# Designing a minibinder for a Chryseobacterium DUF1573 protein

The target was a DUF1573 domain-containing protein from Chryseobacterium.

Target sequence: MKKKEDGTTVDFGTLKKKNILSKNYSFKYINQMHDTLKVYGVLDGCDCTTSKVKEGLYSKNDTIIVETSYNPNKYKDKGLIVKQIFLVTNKTISKYDTIYPFTLKGIVE

Starting binder sequence: MIVKETLSFDNGDFLEVIVDADTGETQIEESAIFLPFVLAIGFPSGPYSKKQIKKLKKFLKKLGKIVEKIQEDEGKPSKYELEVEDLSEEEN

Computed backbone of the complex, before any changes:
Amino acid sequence: MKKKEDGTTVDFGTLKKKNILSKNYSFKYINQMHDTLKVYGVLDGCDCTTSKVKEGLYSKNDTIIVETSYNPNKYKDKGLIVKQIFLVTNKTISKYDTIYPFTLKGIVE
Amino acid sequence: MIVKETLSFDNGDFLEVIVDADTGETQIEESAIFLPFVLAIGFPSGPYSKKQIKKLKKFLKKLGKIVEKIQEDEGKPSKYELEVEDLSEEEN
């Protein structure tokens, strides 16, 4: 079976947090709906991440890019890490409501 | 310690989050515009440190700014206010 990337999950693998201030990651999600989607912004589930998205209208097949900066040292993160970023829109995206979760995961040593 | 954090708007929209930092118990009351956020985000239970209460405040500020944009699109422009109240009673 060929892997299908949906763009809503980023696995950063393993980070060694010594001398690391923050790391940047990108989520890429393509609007596959027929309808134009309005993006109002993103919310970080933890202030250990700072996320940005270009607000506005996304037509069918446009790519929504969420840029996230993650600081593993802010709360002494260690071990398995799961962080959520919430995309806020005006329409239901796939099986989710207007609030769509993106997941940043990995291991911090 | 019991902390209440309230997002409010001039037009009557609101989100109120009460956190018992010792037990982690969370109570939420909201006007309709906030219901999708409450359902999706599921404010996590504690226990909460003072840092984590500040974390909730930062989150609510970002949420308020996003909801302002939604309200502008609906023709109801408003500005949020965020209040933080320590409800920890000094029992007499």
């Amino acid at each position: 079976m060929k892997k299908k990337e949906d763009g809503t999950t980023v696995d950063f693998g393993t980070l060694k947090k010594k001398n690391i201030l923050s790391k940047n990651y990108s989520f890429k999600y393509i609007n596959q709906m027929h309808d134009t989607l309005k993006v109002y912004g993103v919310l970080d589930g933890c202030d250990c991440t700072t996320s940005k998205v270009k607000e506005g209208l996304y037509s069918k097949n446009d790519t929504i890019i969420v840029e996230t900066s993650y600081n593993p040292n802010k709360y002494k993160d260690k071990g398995l890490i799961v962080k959520q970023i919430f995309l806020v829109t005006n329409k239901t995206i796939s099986k989710y409501d207007t609030i769509y979760p993106f997941t940043l995961k990995g291991i911090v040593e | 310690m019991i902390v209440k954090e309230t997002l409010s708007f001039d037009n009557g929209d609101f989100l109120e989050v009460i956190v018992d930092a010792d037990t982690g118990e969370t109570q939420i009351e909201e006007s309709a515009i906030f219901l999708p956020f409450v359902l999706a985000i599921g404010f996590p239970s504690g226990p909460y440190s003072k840092k984590q209460i500040k974390k909730l405040k930062k989150f609510l500020k970002k949420l308020g700014k996003i909801v302002e944009k939604i309200q502008e699109d609906e023709g109801k422009p408003s500005k949020y206010e965020l209040e933080v109240e320590d409800l920890s009673e000094e029992e007499n």

All structures and effects on binding described here were computational judgments of a predicted interface, not measurements.

## The binder's first helix

The first variant, p.Phe37Ile, was disfavored by the calculation relative to the starting design, which remained the parent. In the binder's first helix, Phe37 had rested against target Leu43, Val88 and Ile99, a hydrophobic patch on the strands. Isoleucine only grazed target Thr92, Ile93 and Ile99. The shorter, branched side chain probably could not fill the space as the ring had.

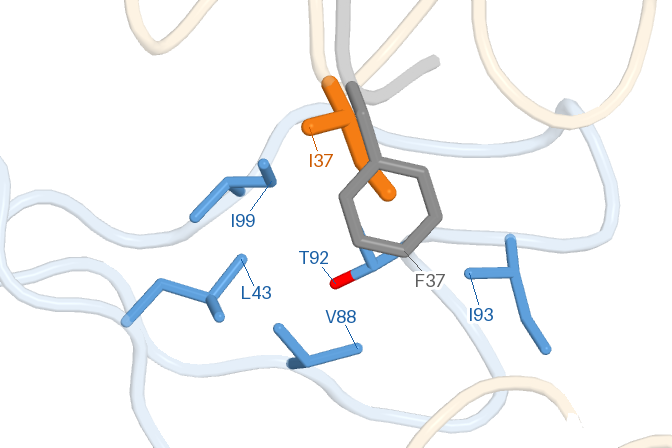
The p.Phe37Ile replacement, with the old side chain in gray, the new one in orange, and target Leu43, Val88, Thr92, Ile93 and Ile99 in blue. Only one of the repeated predictions is pictured each time, with dashes for its possible hydrogen bonds; the text follows the consensus of the predictions, so the two can differ.

Combining p.Leu39Tyr in the first helix with p.Tyr48Ile in a loop was predicted to destabilize the complex. Neither original residue had a persistent target contact. Tyr39 reached target Phe86, while Ile48 made no lasting contact. Binder Ala40 moved from target Ile99 to Phe86, binder Phe37 also left Ile99, and binder Ile41 lost Phe86. The new aromatic contact may have come at its neighbors' expense, but the replacements were not tested separately.

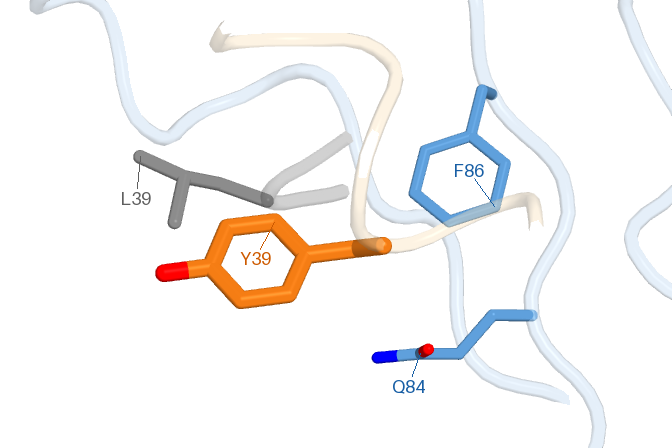
The p.Leu39Tyr replacement near target Gln84 and Phe86, with the old binder superimposed on the new pose.

## The second helix and the target's Tyr40 to Asp47 stretch

The calculation disfavored p.Lys62Phe. Binder Lys62, in the second helix, had lain against target Leu43 and formed a salt bridge with target Asp44. Phenylalanine gave up the charge pair and scarcely reached Leu43, which binder Leu63 also lost. Lysine probably suited this spot because it combines a flexible hydrocarbon stem with a polar tip.

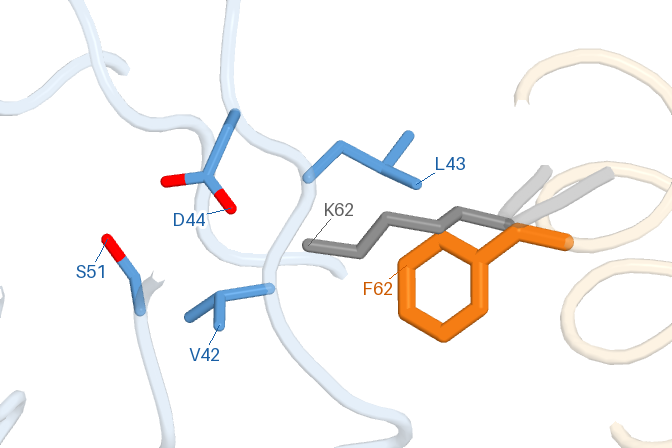
The p.Lys62Phe replacement beside target Val42, Leu43, Asp44 and Ser51.

The replacement p.Lys55Tyr was predicted to stabilize the complex, and this variant became the parent. Binder Lys55, earlier in the same helix, had touched only target Asp47. Tyrosine spread across target Asp44, Cys46 and Asp47 and hydrogen-bonded to the Asp44 backbone. Binder Lys51 also gained a hydrogen bond to the backbone of target Lys74, although binder Lys58 lost its salt bridge to Asp47. A ring covering the loop, anchored by a polar bond, apparently outweighed that loss.

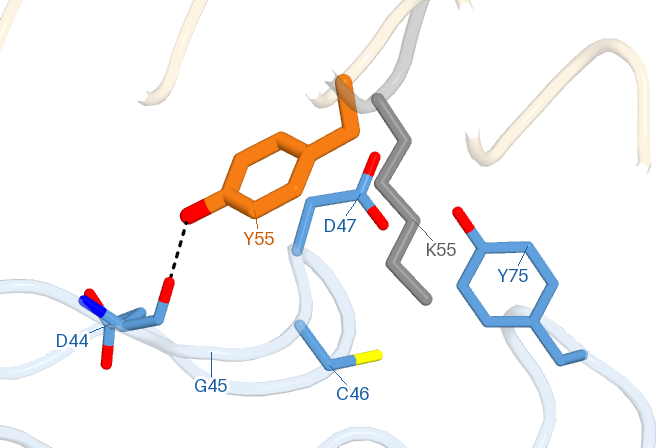
The p.Lys55Tyr replacement with target Asp44, Gly45, Cys46, Asp47 and Tyr75.

Together, p.Lys62Leu and p.Asp73Glu were predicted to be damaging. In the new parent, binder Lys62 hydrogen-bonded to the backbone of target Val42. Leucine kept the contact with target Leu43 but could not make that bond. Farther along the helix, Glu73 preserved the aspartate's salt bridge to target Lys38 and hydrogen bond to target Tyr40, but no longer nestled against Lys38. Binder Phe37 also lost target Val88. The missing backbone bond was a plausible cause, though this variant could not apportion the effect.

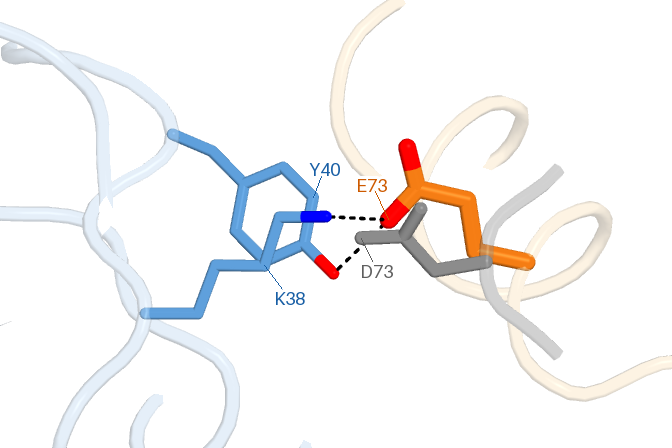
The p.Asp73Glu replacement next to target Lys38 and Tyr40.

With p.Ile70Gly, the complex was predicted to be destabilized. Binder Ile70 had leaned on target Tyr40, whereas glycine only brushed it and target Ile93. One turn away, binder Asp73 lost its hydrogen bond to Tyr40 and its close fit against target Lys38. Despite new contacts from the first helix, removing the side chain probably undermined this end of the interface. Glycine also tends to weaken helices.

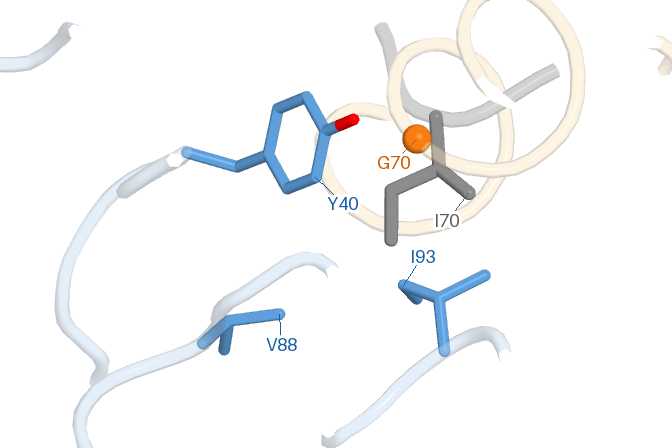
The p.Ile70Gly replacement near target Tyr40, Val88 and Ile93.

## The first helix, the connecting loop and the ends of the second helix

A variant carrying p.Leu35Lys and p.Tyr48Ile was favored by the calculation and became the parent, with Tyr55 retained. Neither position, in the first helix and the loop respectively, held a consistent target contact before or after. Binder Leu39 and Ala40 now met target Phe86, while Ala40 left target Ile99 and binder Ile41 left Phe86. Direct contacts did not explain the gain. An indirect adjustment of the first helix was possible, but neither replacement could be credited alone, and p.Tyr48Ile had also appeared in a disfavored pair.

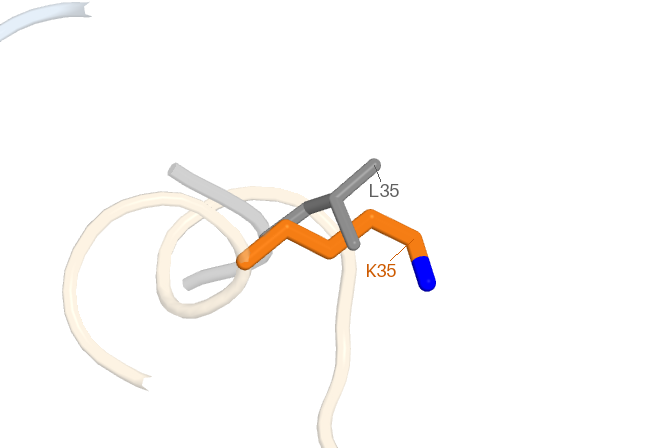
The p.Leu35Lys replacement, with no target residue near enough to be drawn.

The pair p.Phe37Trp and p.Asp73Glu was disfavored by the calculation. Tryptophan kept the phenylalanine's contacts with target Leu43 and Val88, added Phe86, Ile93 and Ile99, and hydrogen-bonded to the target's Thr92 backbone. Glu73 again retained the polar bonds but lost the snug fit against target Lys38. Meanwhile, binder Leu39 lost Phe86, and binder Ile66 shifted from target Gly41 and Leu43 toward Tyr40. The larger ring may have displaced its neighbors, or the longer acid may have been responsible. Broader contact at position 37 was not enough to improve the prediction.

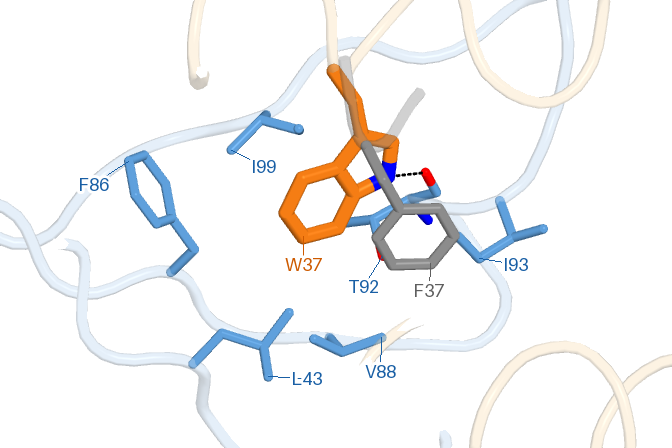
The p.Phe37Trp replacement among target Leu43, Phe86, Val88, Thr92, Ile93 and Ile99.

Introducing p.Lys51Gln and p.Asp73Val, at opposite ends of the second helix's contact face, was predicted to be damaging. Glutamine lay against target Tyr75 as the lysine had. Valine lost the salt bridge to target Lys38 and the hydrogen bond to target Tyr40, and made only glancing contact with them. The first helix also moved toward target Thr92 and Ile93. Losing the carboxylate seemed the likelier cause, though it was not isolated.

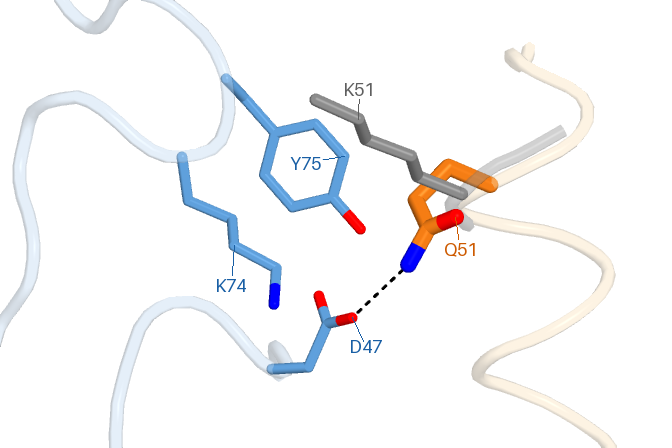
The p.Lys51Gln replacement near target Asp47, Lys74 and Tyr75.

In the binder's loop, p.Ser49Tyr was predicted to destabilize the complex. Serine had been in faint contact with target Tyr75, but tyrosine found no stable partner, and binder Ile66 lost target Gly41. The added ring brought no new interaction, although these small changes did not clearly explain the outcome.

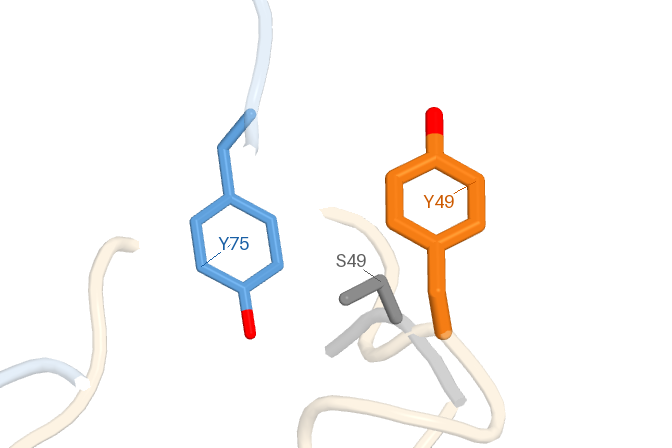
The p.Ser49Tyr replacement and target Tyr75.

## The contact face of the second helix

The calculation strongly disfavored p.Phe59Asp. Binder Phe59 had covered target Leu43 and Asp44, and aspartate hardly reached either. Binder Lys51 lost target Tyr75, and binder Ile66 lost target Gly41. The replacement removed a large nonpolar surface and placed a negative charge near the target's own Asp44, both of which probably contributed.

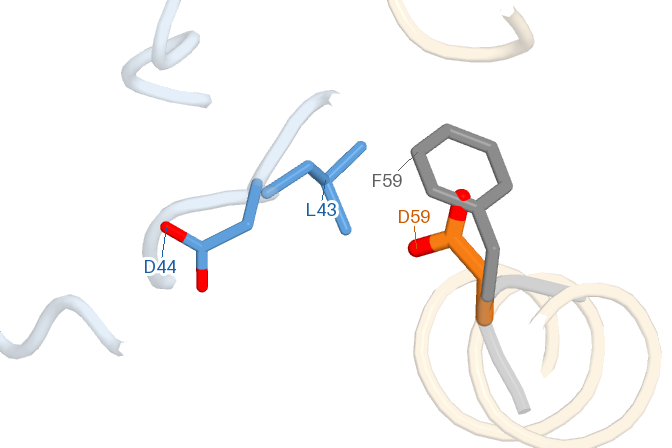
The p.Phe59Asp replacement beside target Leu43 and Asp44.

The combination of p.Lys51Phe and p.Lys62Trp was predicted to be severely damaging. Phe51 extended the lysine's contact with target Tyr75 to Asp47 and Lys74. Trp62 sat against target Val42 and Leu43, but without the hydrogen bond to the Val42 backbone. The binder's pose shifted, and its Leu39 and Ile66 lost target Phe86 and Gly41, respectively. The bulky rings may have forced a poorer overall fit, though their separate effects were unknown.

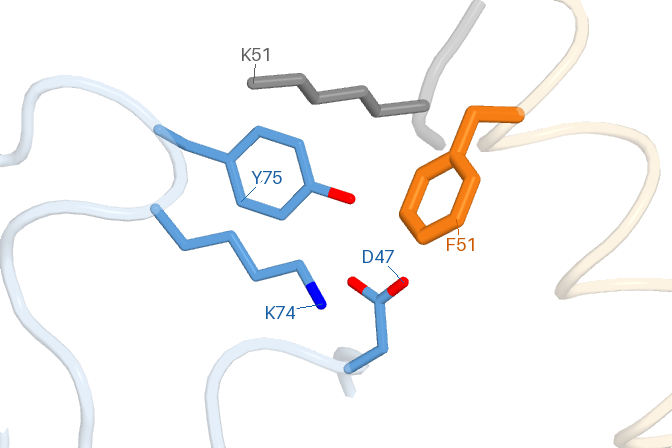
The p.Lys51Phe replacement with target Asp47, Lys74 and Tyr75.

Tested alone, p.Lys62Leu was disfavored by the calculation. Leucine again kept target Leu43 and forfeited the bond to the target's Val42 backbone. Binder Pro36, Leu39 and Ile66 lost contacts, while binder Phe37 and Ile70 gained target Ile93. This replacement could therefore have accounted for the earlier result with p.Asp73Glu. Phenylalanine, leucine and tryptophan all lacked lysine's charged tip, suggesting that hydrophobic contact alone was insufficient here.

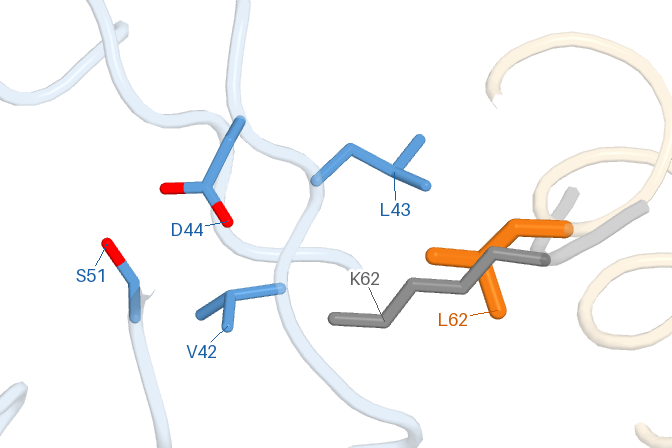
The p.Lys62Leu replacement near target Val42, Leu43, Asp44 and Ser51.

The replacement p.Lys69His was predicted to be tolerated, with essentially no change, and the parent was kept. Binder Lys69 had rested on target Tyr40 and formed a salt bridge with target Glu55. Histidine retained only the Tyr40 contact. The salt bridge thus appeared to contribute little, unless the ring compensated for its loss.

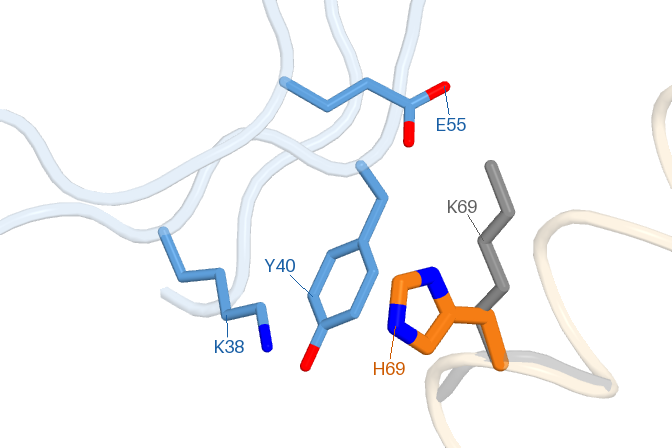
The p.Lys69His replacement with target Lys38, Tyr40 and Glu55.

## Around target Phe86 and Leu43

Pairing p.Leu39Val with p.Phe59Met was predicted to destabilize the complex. Binder Leu39 had fitted against target Phe86 and Tyr96, while the shorter valine only skimmed Phe86 and Ile99. Methionine gave up the phenylalanine's hold on target Leu43 and lightly touched Asp44 and Gly45. Each helix lost hydrophobic contact, so either replacement could have been responsible.

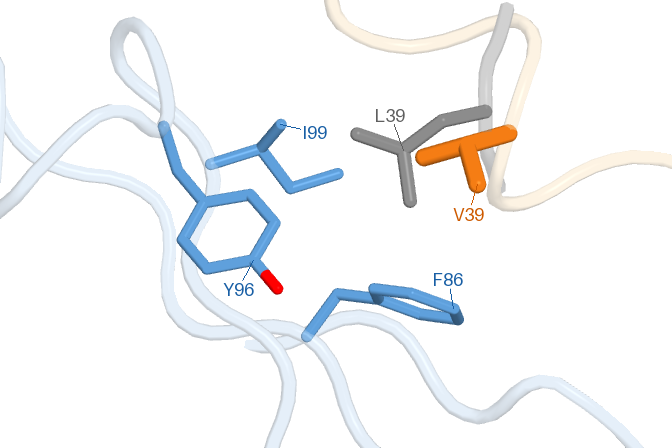
The p.Leu39Val replacement near target Phe86, Tyr96 and Ile99.

The calculation disfavored p.Ala40Pro. Proline kept the alanine's contact with target Phe86 and added target Ile99, but neighboring binder Leu39 lost Phe86. Proline restricts the backbone and lacks an amide hydrogen, so it may have distorted this part of the first helix.

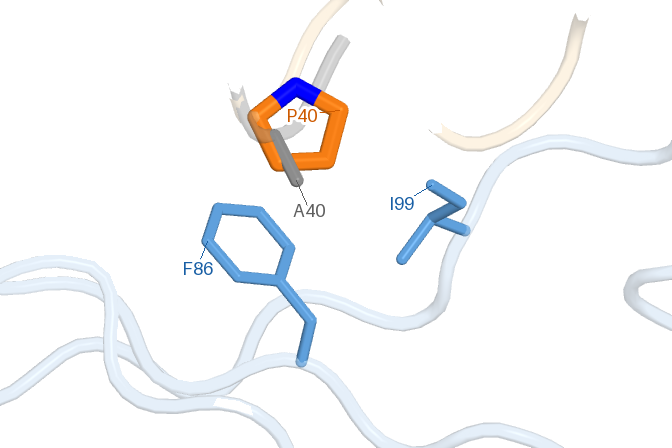
The p.Ala40Pro replacement beside target Phe86 and Ile99.

## The resulting complex

The best design carried p.Leu35Lys, p.Tyr48Ile and p.Lys55Tyr. It was strongly favored over the starting design by the calculation, and its interface was predicted with confidence.

Best binder sequence: MIVKETLSFDNGDFLEVIVDADTGETQIEESAIFKPFVLAIGFPSGPISKKQIKYLKKFLKKLGKIVEKIQEDEGKPSKYELEVEDLSEEEN

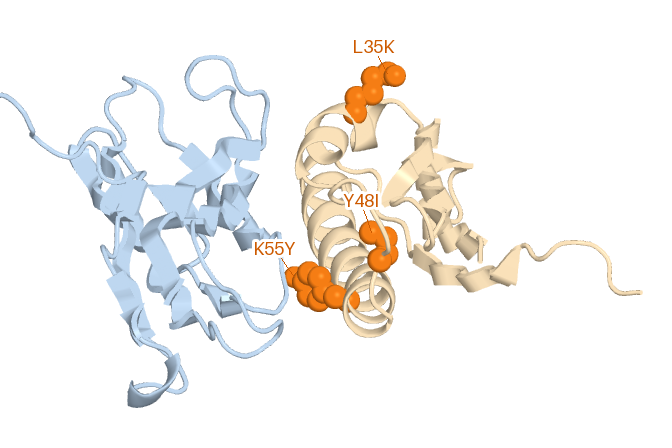
The whole final complex, with the target in pale blue, the binder in pale orange, and side chains that differ from the start as orange spheres.

## What the predictions favored at this target

The predictions favored hydrophobic cover for target Leu43, Val88 and Phe86. Binder Phe37 and Phe59 supplied aromatic rings, supported by Leu39, Ala40, Leu63 and Ile66. Tyrosine at binder position 55 suited the target's Asp44 to Asp47 loop, combining a broad surface with a backbone hydrogen bond. Lys35 and Ile48 were favored as a pair, for unclear reasons.

Binder position 62 did best with lysine, which could both lie along target Leu43 and reach a polar partner. Around target Tyr40 and Lys38, the predictions favored a hydrophobic side chain at binder position 70 and aspartate at 73, although position 73 was never changed alone. Binder position 69 accepted lysine or histidine.

The calculations argued against shrinking Phe37 or Ile70, placing an acid at 59, making 62 hydrophobic, or introducing tyrosine at 49 or proline at 40. Variants with larger rings at 37, 39 or 51 were also disfavored, though each carried a second replacement. Their extra contacts came with losses among the binder's other residues, so the predictions favored preserving the fit of both helices over enlarging any one contact.